# A helical minibinder for an importin N-terminal domain

The starting design is an 88-residue minibinder that rests three of its helices against the N-terminal domain of the probable importin ECU10_0620 from Encephalitozoon cuniculi.

Target sequence: AEAMLMDLEKQPGFVMSLPHTCMKDGDPIVKRVAAIYFKNAIIKQWRSNEYSEARKYLVENILDLFLY

Starting binder: MSELSPDDPARIIAEALERAMSESDDPRERRAAAFLRRFGPEGMRAAALIKASGAEDPEPAFDLYEARYPAPEGSSEEFRREVRRLLQ

Predicted structure:
Amino acid sequence: AEAMLMDLEKQPGFVMSLPHTCMKDGDPIVKRVAAIYFKNAIIKQWRSNEYSEARKYLVENILDLFLY
Amino acid sequence: MSELSPDDPARIIAEALERAMSESDDPRERRAAAFLRRFGPEGMRAAALIKASGAEDPEPAFDLYEARYPAPEGSSEEFRREVRRLLQ
């Protein structure tokens, strides 16, 4: 399960779906946890070449993150 | 309230992105970081809404945003210019 989640984190667009889902609706605690998870994923994306495609996609589509 | 709290998910997301991109080798990333630092997640949301609207004339959307979040003297033109750069 963890290995599958890490593979998903490398896919362009996966990380961007987290804020949209949580920021529009839901439990405030769940929304905060999702935001912290997003923060940690961003730290990984800027540290590692493994995440370069996900990073590029995020930068190209950064405005979509704020359409909540 | 007039400001997002530090615990607001949008603030957390904006700070994470700003910090990650601020010293990047890519000038596009550095510009986005500077925008987030100056205009926050609210400024990014305004830009996102303008993009999503597809409007050829974004001036009414800028007027609405600035009525809610008044710009410091002299910064409105910069905000509008920087939003247009993000939309490219």

Every structure and effect on binding described here is computed rather than measured.

Binder helix 1 lays I13 against target P19, M23 and F38, and M21 against target W46 and I62. From helix 2, E29 makes a hydrogen bond to target W46 and a salt bridge to target R55. Helix 3 covers a hydrophobic patch formed by target I62, L63, F66 and L67. Each candidate is built on, and compared with, the best design so far, called the parent sequence.

## Helix 3 and its neighbours

Incorporating R28->V and L49->R into the binder is predicted to reduce affinity sharply. In the parent, R28 grazes target V59 and E60, while L49 rests on target L67. The candidate cannot be placed reliably on the target, so there are no new contacts to explain the loss.

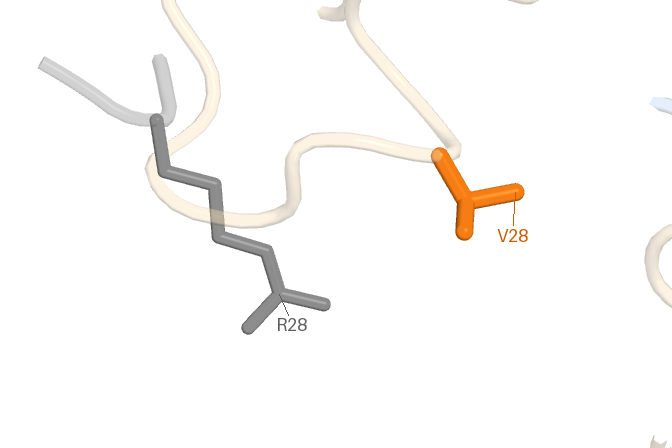
Binder R28->V, with the old binder laid onto the new pose, the old side chain gray and the new one orange; target residues, otherwise blue, are too distant to be drawn. Throughout, dashed lines are the polar contacts of just the one model drawn; only those that persist from model to model count as bonds in the text.

With M21->W and A47->L on the binder, predicted binding falls far below that of the parent sequence. M21 normally lies against target W46 and I62, and A47 just reaches target L63. Both replacements add bulk and may crowd the interface, although again no dependable pose emerges.

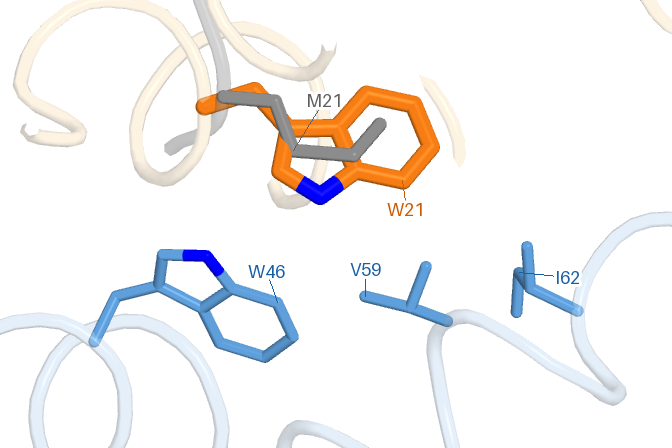
Binder M21->W with target W46, V59 and I62.

The combination R28->V, A48->G and S53->L probably improves binding, according to the prediction. Binder V28 brushes target V59, G48 keeps only a trace of alanine's contact with target L63 and L67, and position 53 has no steady partner before or after. Helix 1 adjusts: I13 gains target A35 and F66, while L17 loses target I42 and I62. Removing a methyl group at 48 may let the helices settle differently, but no single mutation can take the credit. This candidate becomes the parent sequence.

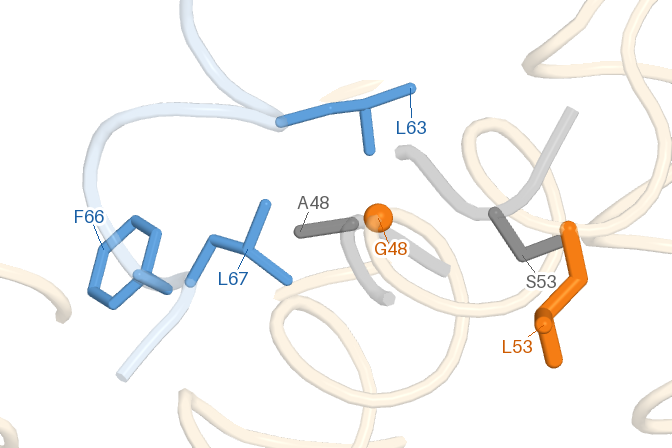
Binder A48->G and S53->L with target L63, F66 and L67.

Relative to this parent, D26->E with L49->R seems to favor complex formation slightly in the model. Binder position 26 stays clear of the target, and R49 only skims target L67. Binder S24 and E29 gain polar contacts with target R55, while D7 leaves target R32. Both mutations are carried forward. V28 and R49, so damaging as a pair in the starting design, now coexist, which suggests that their effect depends on the surrounding sequence.

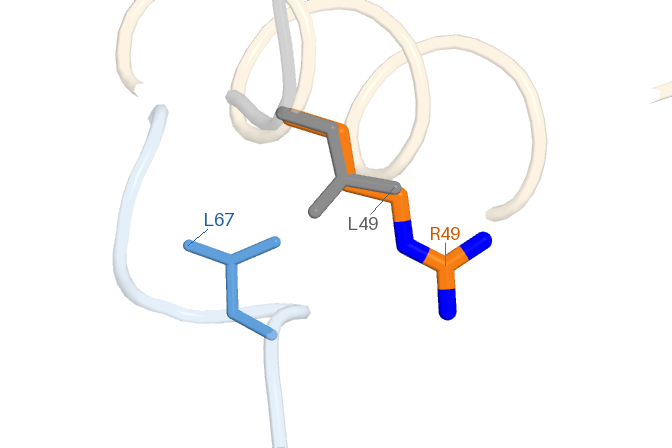
Binder L49->R with target L67.

## The surface beside the interface

If R19->E and L64->E are made, the binder is expected to bind about equally well. Neither position holds a steady target contact in either form. Binder R49 gains a hydrogen bond to the backbone of target Y68, while S24 and E29 release target R55, and such shifts may cancel. The parent sequence is retained.

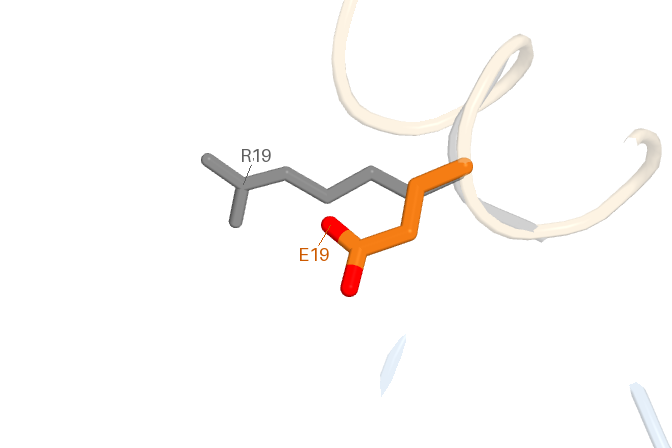
Binder R19->E, with no target residue near enough to draw.

The variant carrying E15->D and R19->E is a better predicted binder than the parent sequence. Neither site engages the target, and binder L17 even loses target F66, so the contacts do not explain the gain. One possibility is that a more negative helix 1 suits target K31, R32 and K39, although R19->E brings no net benefit when paired with L64->E. D15 and E19 both join the parent sequence.

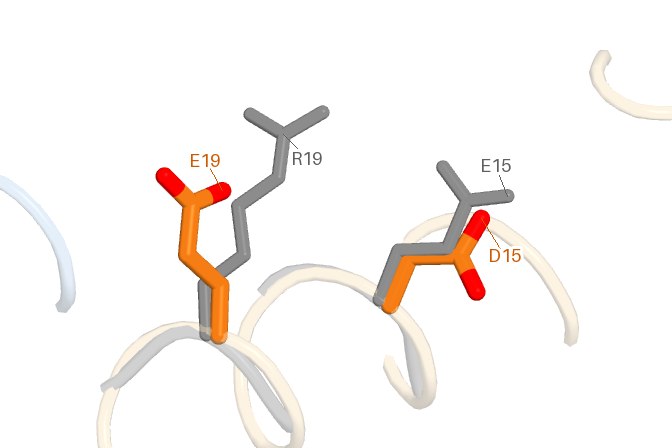
Binder E15->D and R19->E, with no target residue near enough to draw.

## Around target W46 and L63

Incorporating M21->I, E23->L and E29->D is predicted to reduce affinity greatly, and leaves no trustworthy pose. In the parent, M21 and E29 both meet target W46, E29 pairs with target R55, and E23 brushes target R47. Aspartate keeps the charge but is one carbon shorter, so it may not reach the same partners. Branched isoleucine may also fit less readily than flexible methionine.

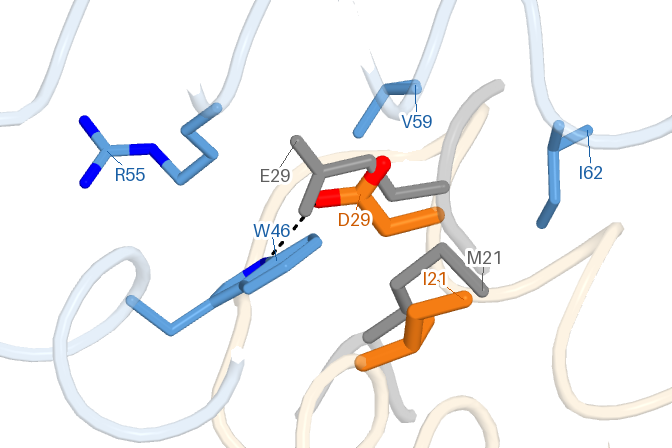
Binder E29->D and M21->I with target W46, R55, V59 and I62.

With G48->A and P60->E on the binder, computed binding goes down. The restored alanine again sits against target L63 and L67, while position 60 remains out of contact. However, binder I13, L36 and R45 all lose target F66. A local gain seems to cost packing elsewhere, which fits a preference for glycine at 48, though the loss of proline could also contribute. The parent keeps G48.

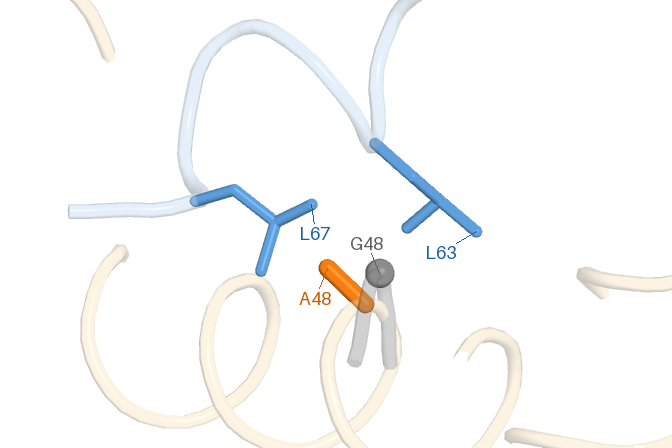
Binder G48->A with target L63 and L67.

Together, A20->L, P41->K and L86->R probably impair binding severely, as modelled. Binder L20 spreads across target I42, I43 and W46, and its backbone hydrogen bond moves from target W46 to R47. Binder K41 still meets target F66, and position 86 stays marginal to target L63. Binder L36 and R45 again lose target F66, so the larger residue at 20 may disturb the fit farther along.

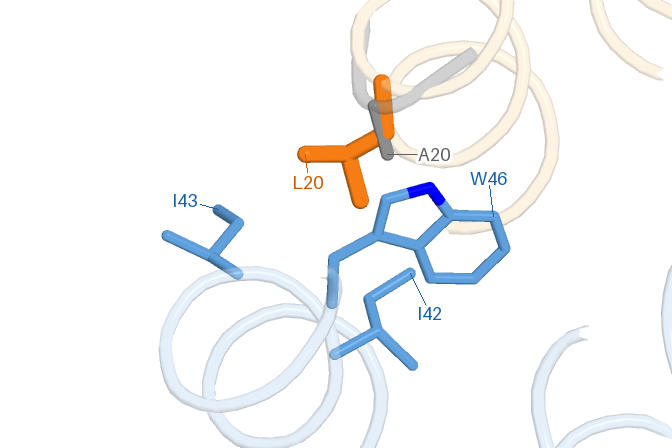
Binder A20->L with target I42, I43 and W46.

## The hydrophobic surface around target F38, I62 and F66

Relative to the parent sequence, M44->A with R45->F seems to disfavor the predicted complex strongly. Binder M44 spans target I62, L63 and F66, whereas alanine reaches only F66. Binder F45 keeps target Y68 but trades F66 for L67. Shortening the methionine likely leaves a hollow in the hydrophobic patch that the neighbouring aromatic ring does not fill.

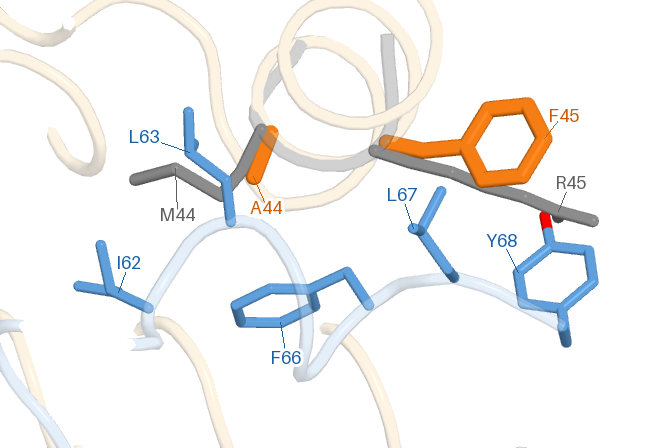
Binder R45->F and M44->A with target I62, L63, F66, L67 and Y68.

If A10->Q and I13->F are made, the binder is expected to bind worse. Binder Q10 retains target M23 and adds a hydrogen bond to target Y68. F13 gains target M23 but loses F66, and binder A20 loses its backbone hydrogen bond to target W46. The ring may be too bulky to leave the far end of helix 1 undisturbed.

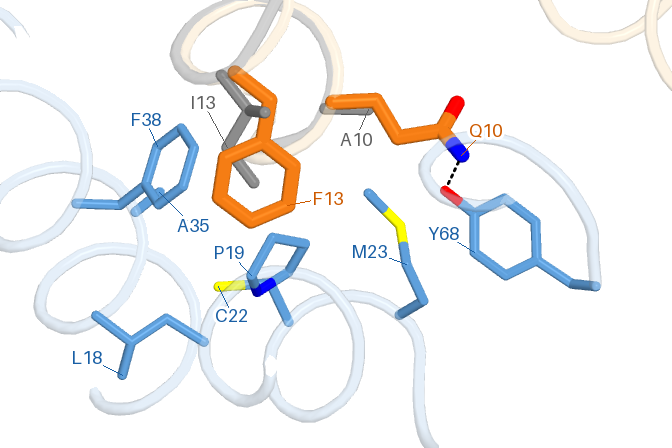
Binder I13->F and A10->Q with target P19, C22, M23, A35, F38 and Y68.

The variant with M21->W, A32->V and M44->Y is a far worse predicted binder than the parent sequence. Binder W21 abandons target W46 and I62 for L58 and V59. V32 presses closer to target I62, and Y44 keeps methionine's partners. Three enlarged side chains near target I62 plausibly overfill the region, and on helix 1, L17 also loses target W46.

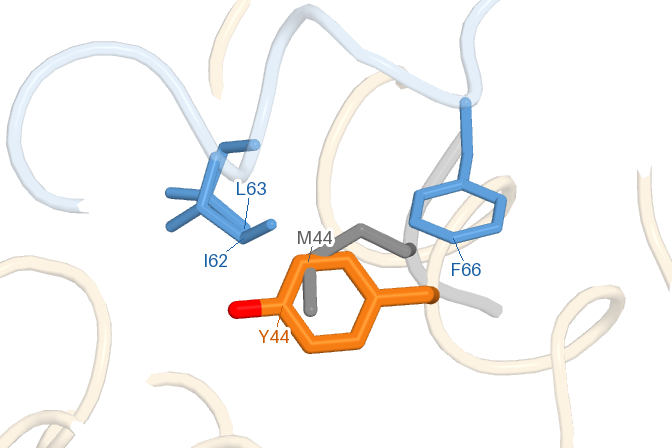
Binder M44->Y with target I62, L63 and F66.

Incorporating A20->L, M44->W and G48->V is computed to reduce affinity steeply. Binder L20 lacks the backbone hydrogen bond to target W46. W44 leaves target I62 and F66 and bonds to the backbone of target V59, while V48 meets target E60. The whole binder shifts, bringing its P9 and A10 onto target F66. The added bulk seems incompatible with the parent's seating.

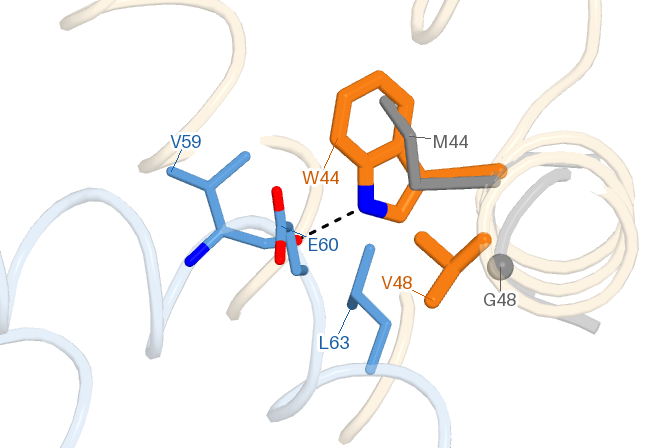
Binder M44->W and G48->V with target V59, E60 and L63, the old binder laid onto the new pose.

With E29->L and A46->S on the binder, predicted binding drops far below the parent's. Binder L29 finds target L58 and V59, but a hydrocarbon side chain can supply neither the hydrogen bond to target W46 nor the salt bridge to target R55. Position 46 of the binder has no steady contact either way, so the lost glutamate is the likelier cause, although it is not tested alone.

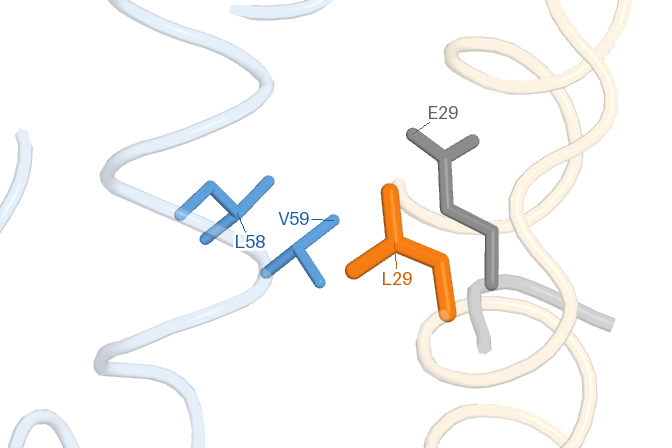
Binder E29->L with target L58 and V59, the old binder laid onto the new pose.

## Helix 1 against target P19, C22 and M23

The pair I13->F and A32->L probably impairs binding greatly, by the model's estimate. Binder F13 keeps all of isoleucine's partners and adds target M23, while L32 makes fuller contact with target I62. Yet binder M21 loses that same I62, and A10 loses that same M23. The larger residues appear to displace their neighbours from surfaces that were already covered.

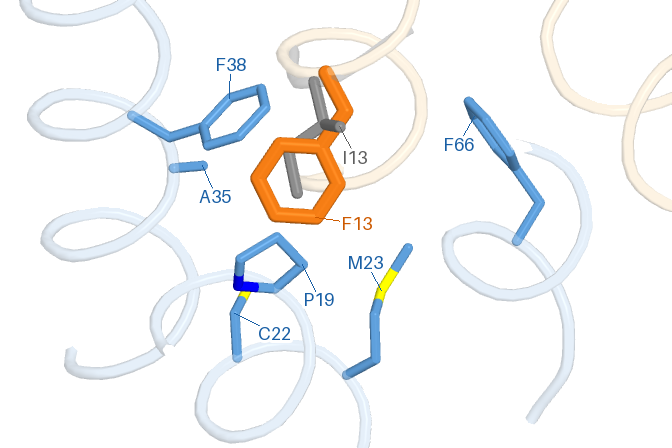
Binder I13->F with target P19, C22, M23, A35, F38 and F66.

Relative to the parent sequence, P9->Q with I13->F seems to disfavor complex formation in the prediction. Binder Q9 keeps target C22 but loses K31, and F13 adds target L65. Binder A10 and L17 lose target M23 and F38, respectively. Every F13 candidate loses the backbone hydrogen bond from binder A20 to target W46, which suggests a shared steric cost, though each carries a second mutation.

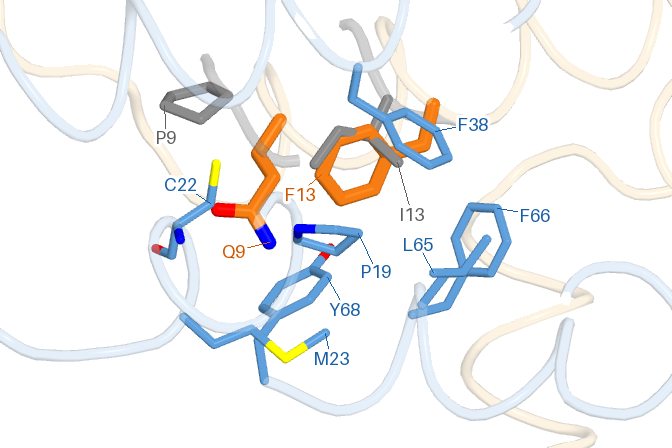
Binder I13->F and P9->Q with target P19, C22, M23, F38, L65, F66 and Y68.

If P9->K and M44->P are made, the binder is expected to bind far worse, and no reliable complex is found. Binder P9 normally touches target C22 and K31, so lysine could face a like charge. Proline at 44 removes the long side chain covering target I62, L63 and F66 and, lacking a backbone NH, may distort helix 3.

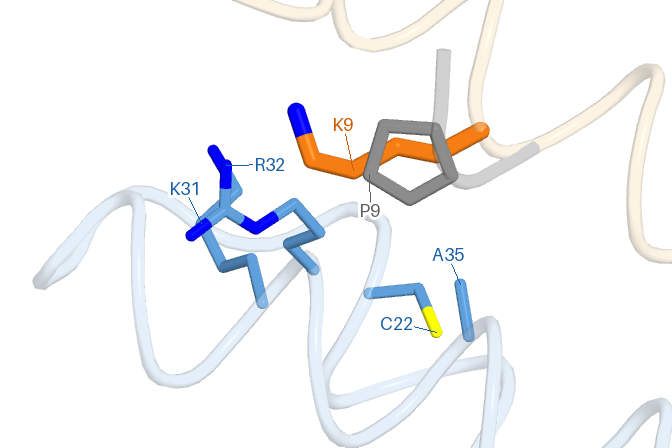
Binder P9->K with target C22, K31, R32 and A35.

The variant with A10->Y and A16->D is a much worse predicted binder than the parent sequence. Binder Y10 exchanges target M23 for P19, F66 and Y68, and hydrogen-bonds to target H20. D16 remains beside target K39 without forming a salt bridge, and now touches target F38. Placing a charge against that ring may be costly, as may the displacement of binder P9 from target C22 and K31.

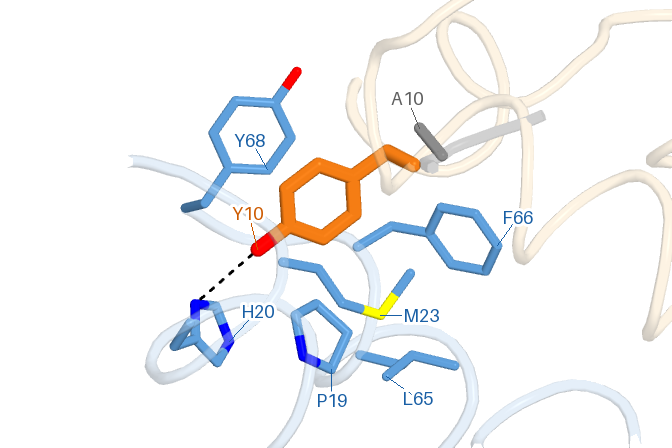
Binder A10->Y with target P19, H20, M23, L65, F66 and Y68.

## The whole interface

The best design carries E15->D, R19->E, D26->E, R28->V, A48->G, L49->R and S53->L. Its predicted binding is far better than that of the starting design, and its interface is modelled with moderate confidence.

Final binder: MSELSPDDPARIIADALEEAMSESDEPVERRAAAFLRRFGPEGMRAAGRIKALGAEDPEPAFDLYEARYPAPEGSSEEFRREVRRLLQ

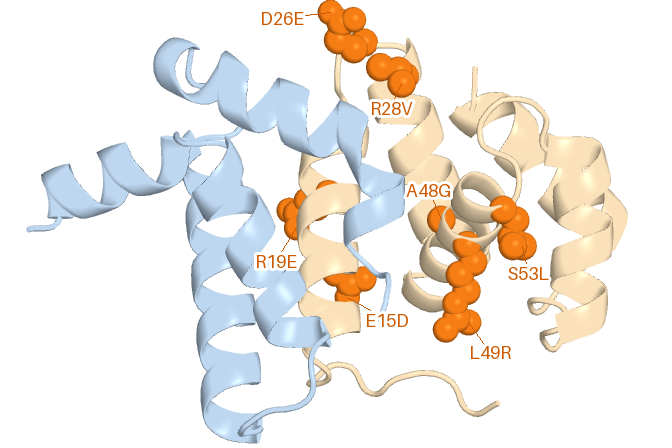
The final complex, with the target pale blue, the binder pale orange and side chains that differ from the start as orange spheres.

The predictions favor a binder that meets this target with medium-sized, non-aromatic hydrophobic residues. Binder I13 and L17 cover the surface around target F38, M21 bridges target W46 and I62, and M44 spans target I62, L63 and F66. Binder L36, P41 and R45 help enclose target F66. The favored polar anchor is glutamate at binder position 29, reaching both target W46 and R55.

Around these contacts, the predictions favor compact binder residues: proline at 9, alanine at 10, 16, 20 and 32, and glycine at 48. The gains come from mutations at or beyond the rim of the interface, including the acidic pair at 15 and 19. Because mutations arrive in groups, each single-site preference remains an inference. On that basis, the changes to avoid are aromatic rings at 13, 21 or 44, alanine or proline at 44, a shorter or nonpolar residue at 29, and added bulk where the binder's helices lie close to the target.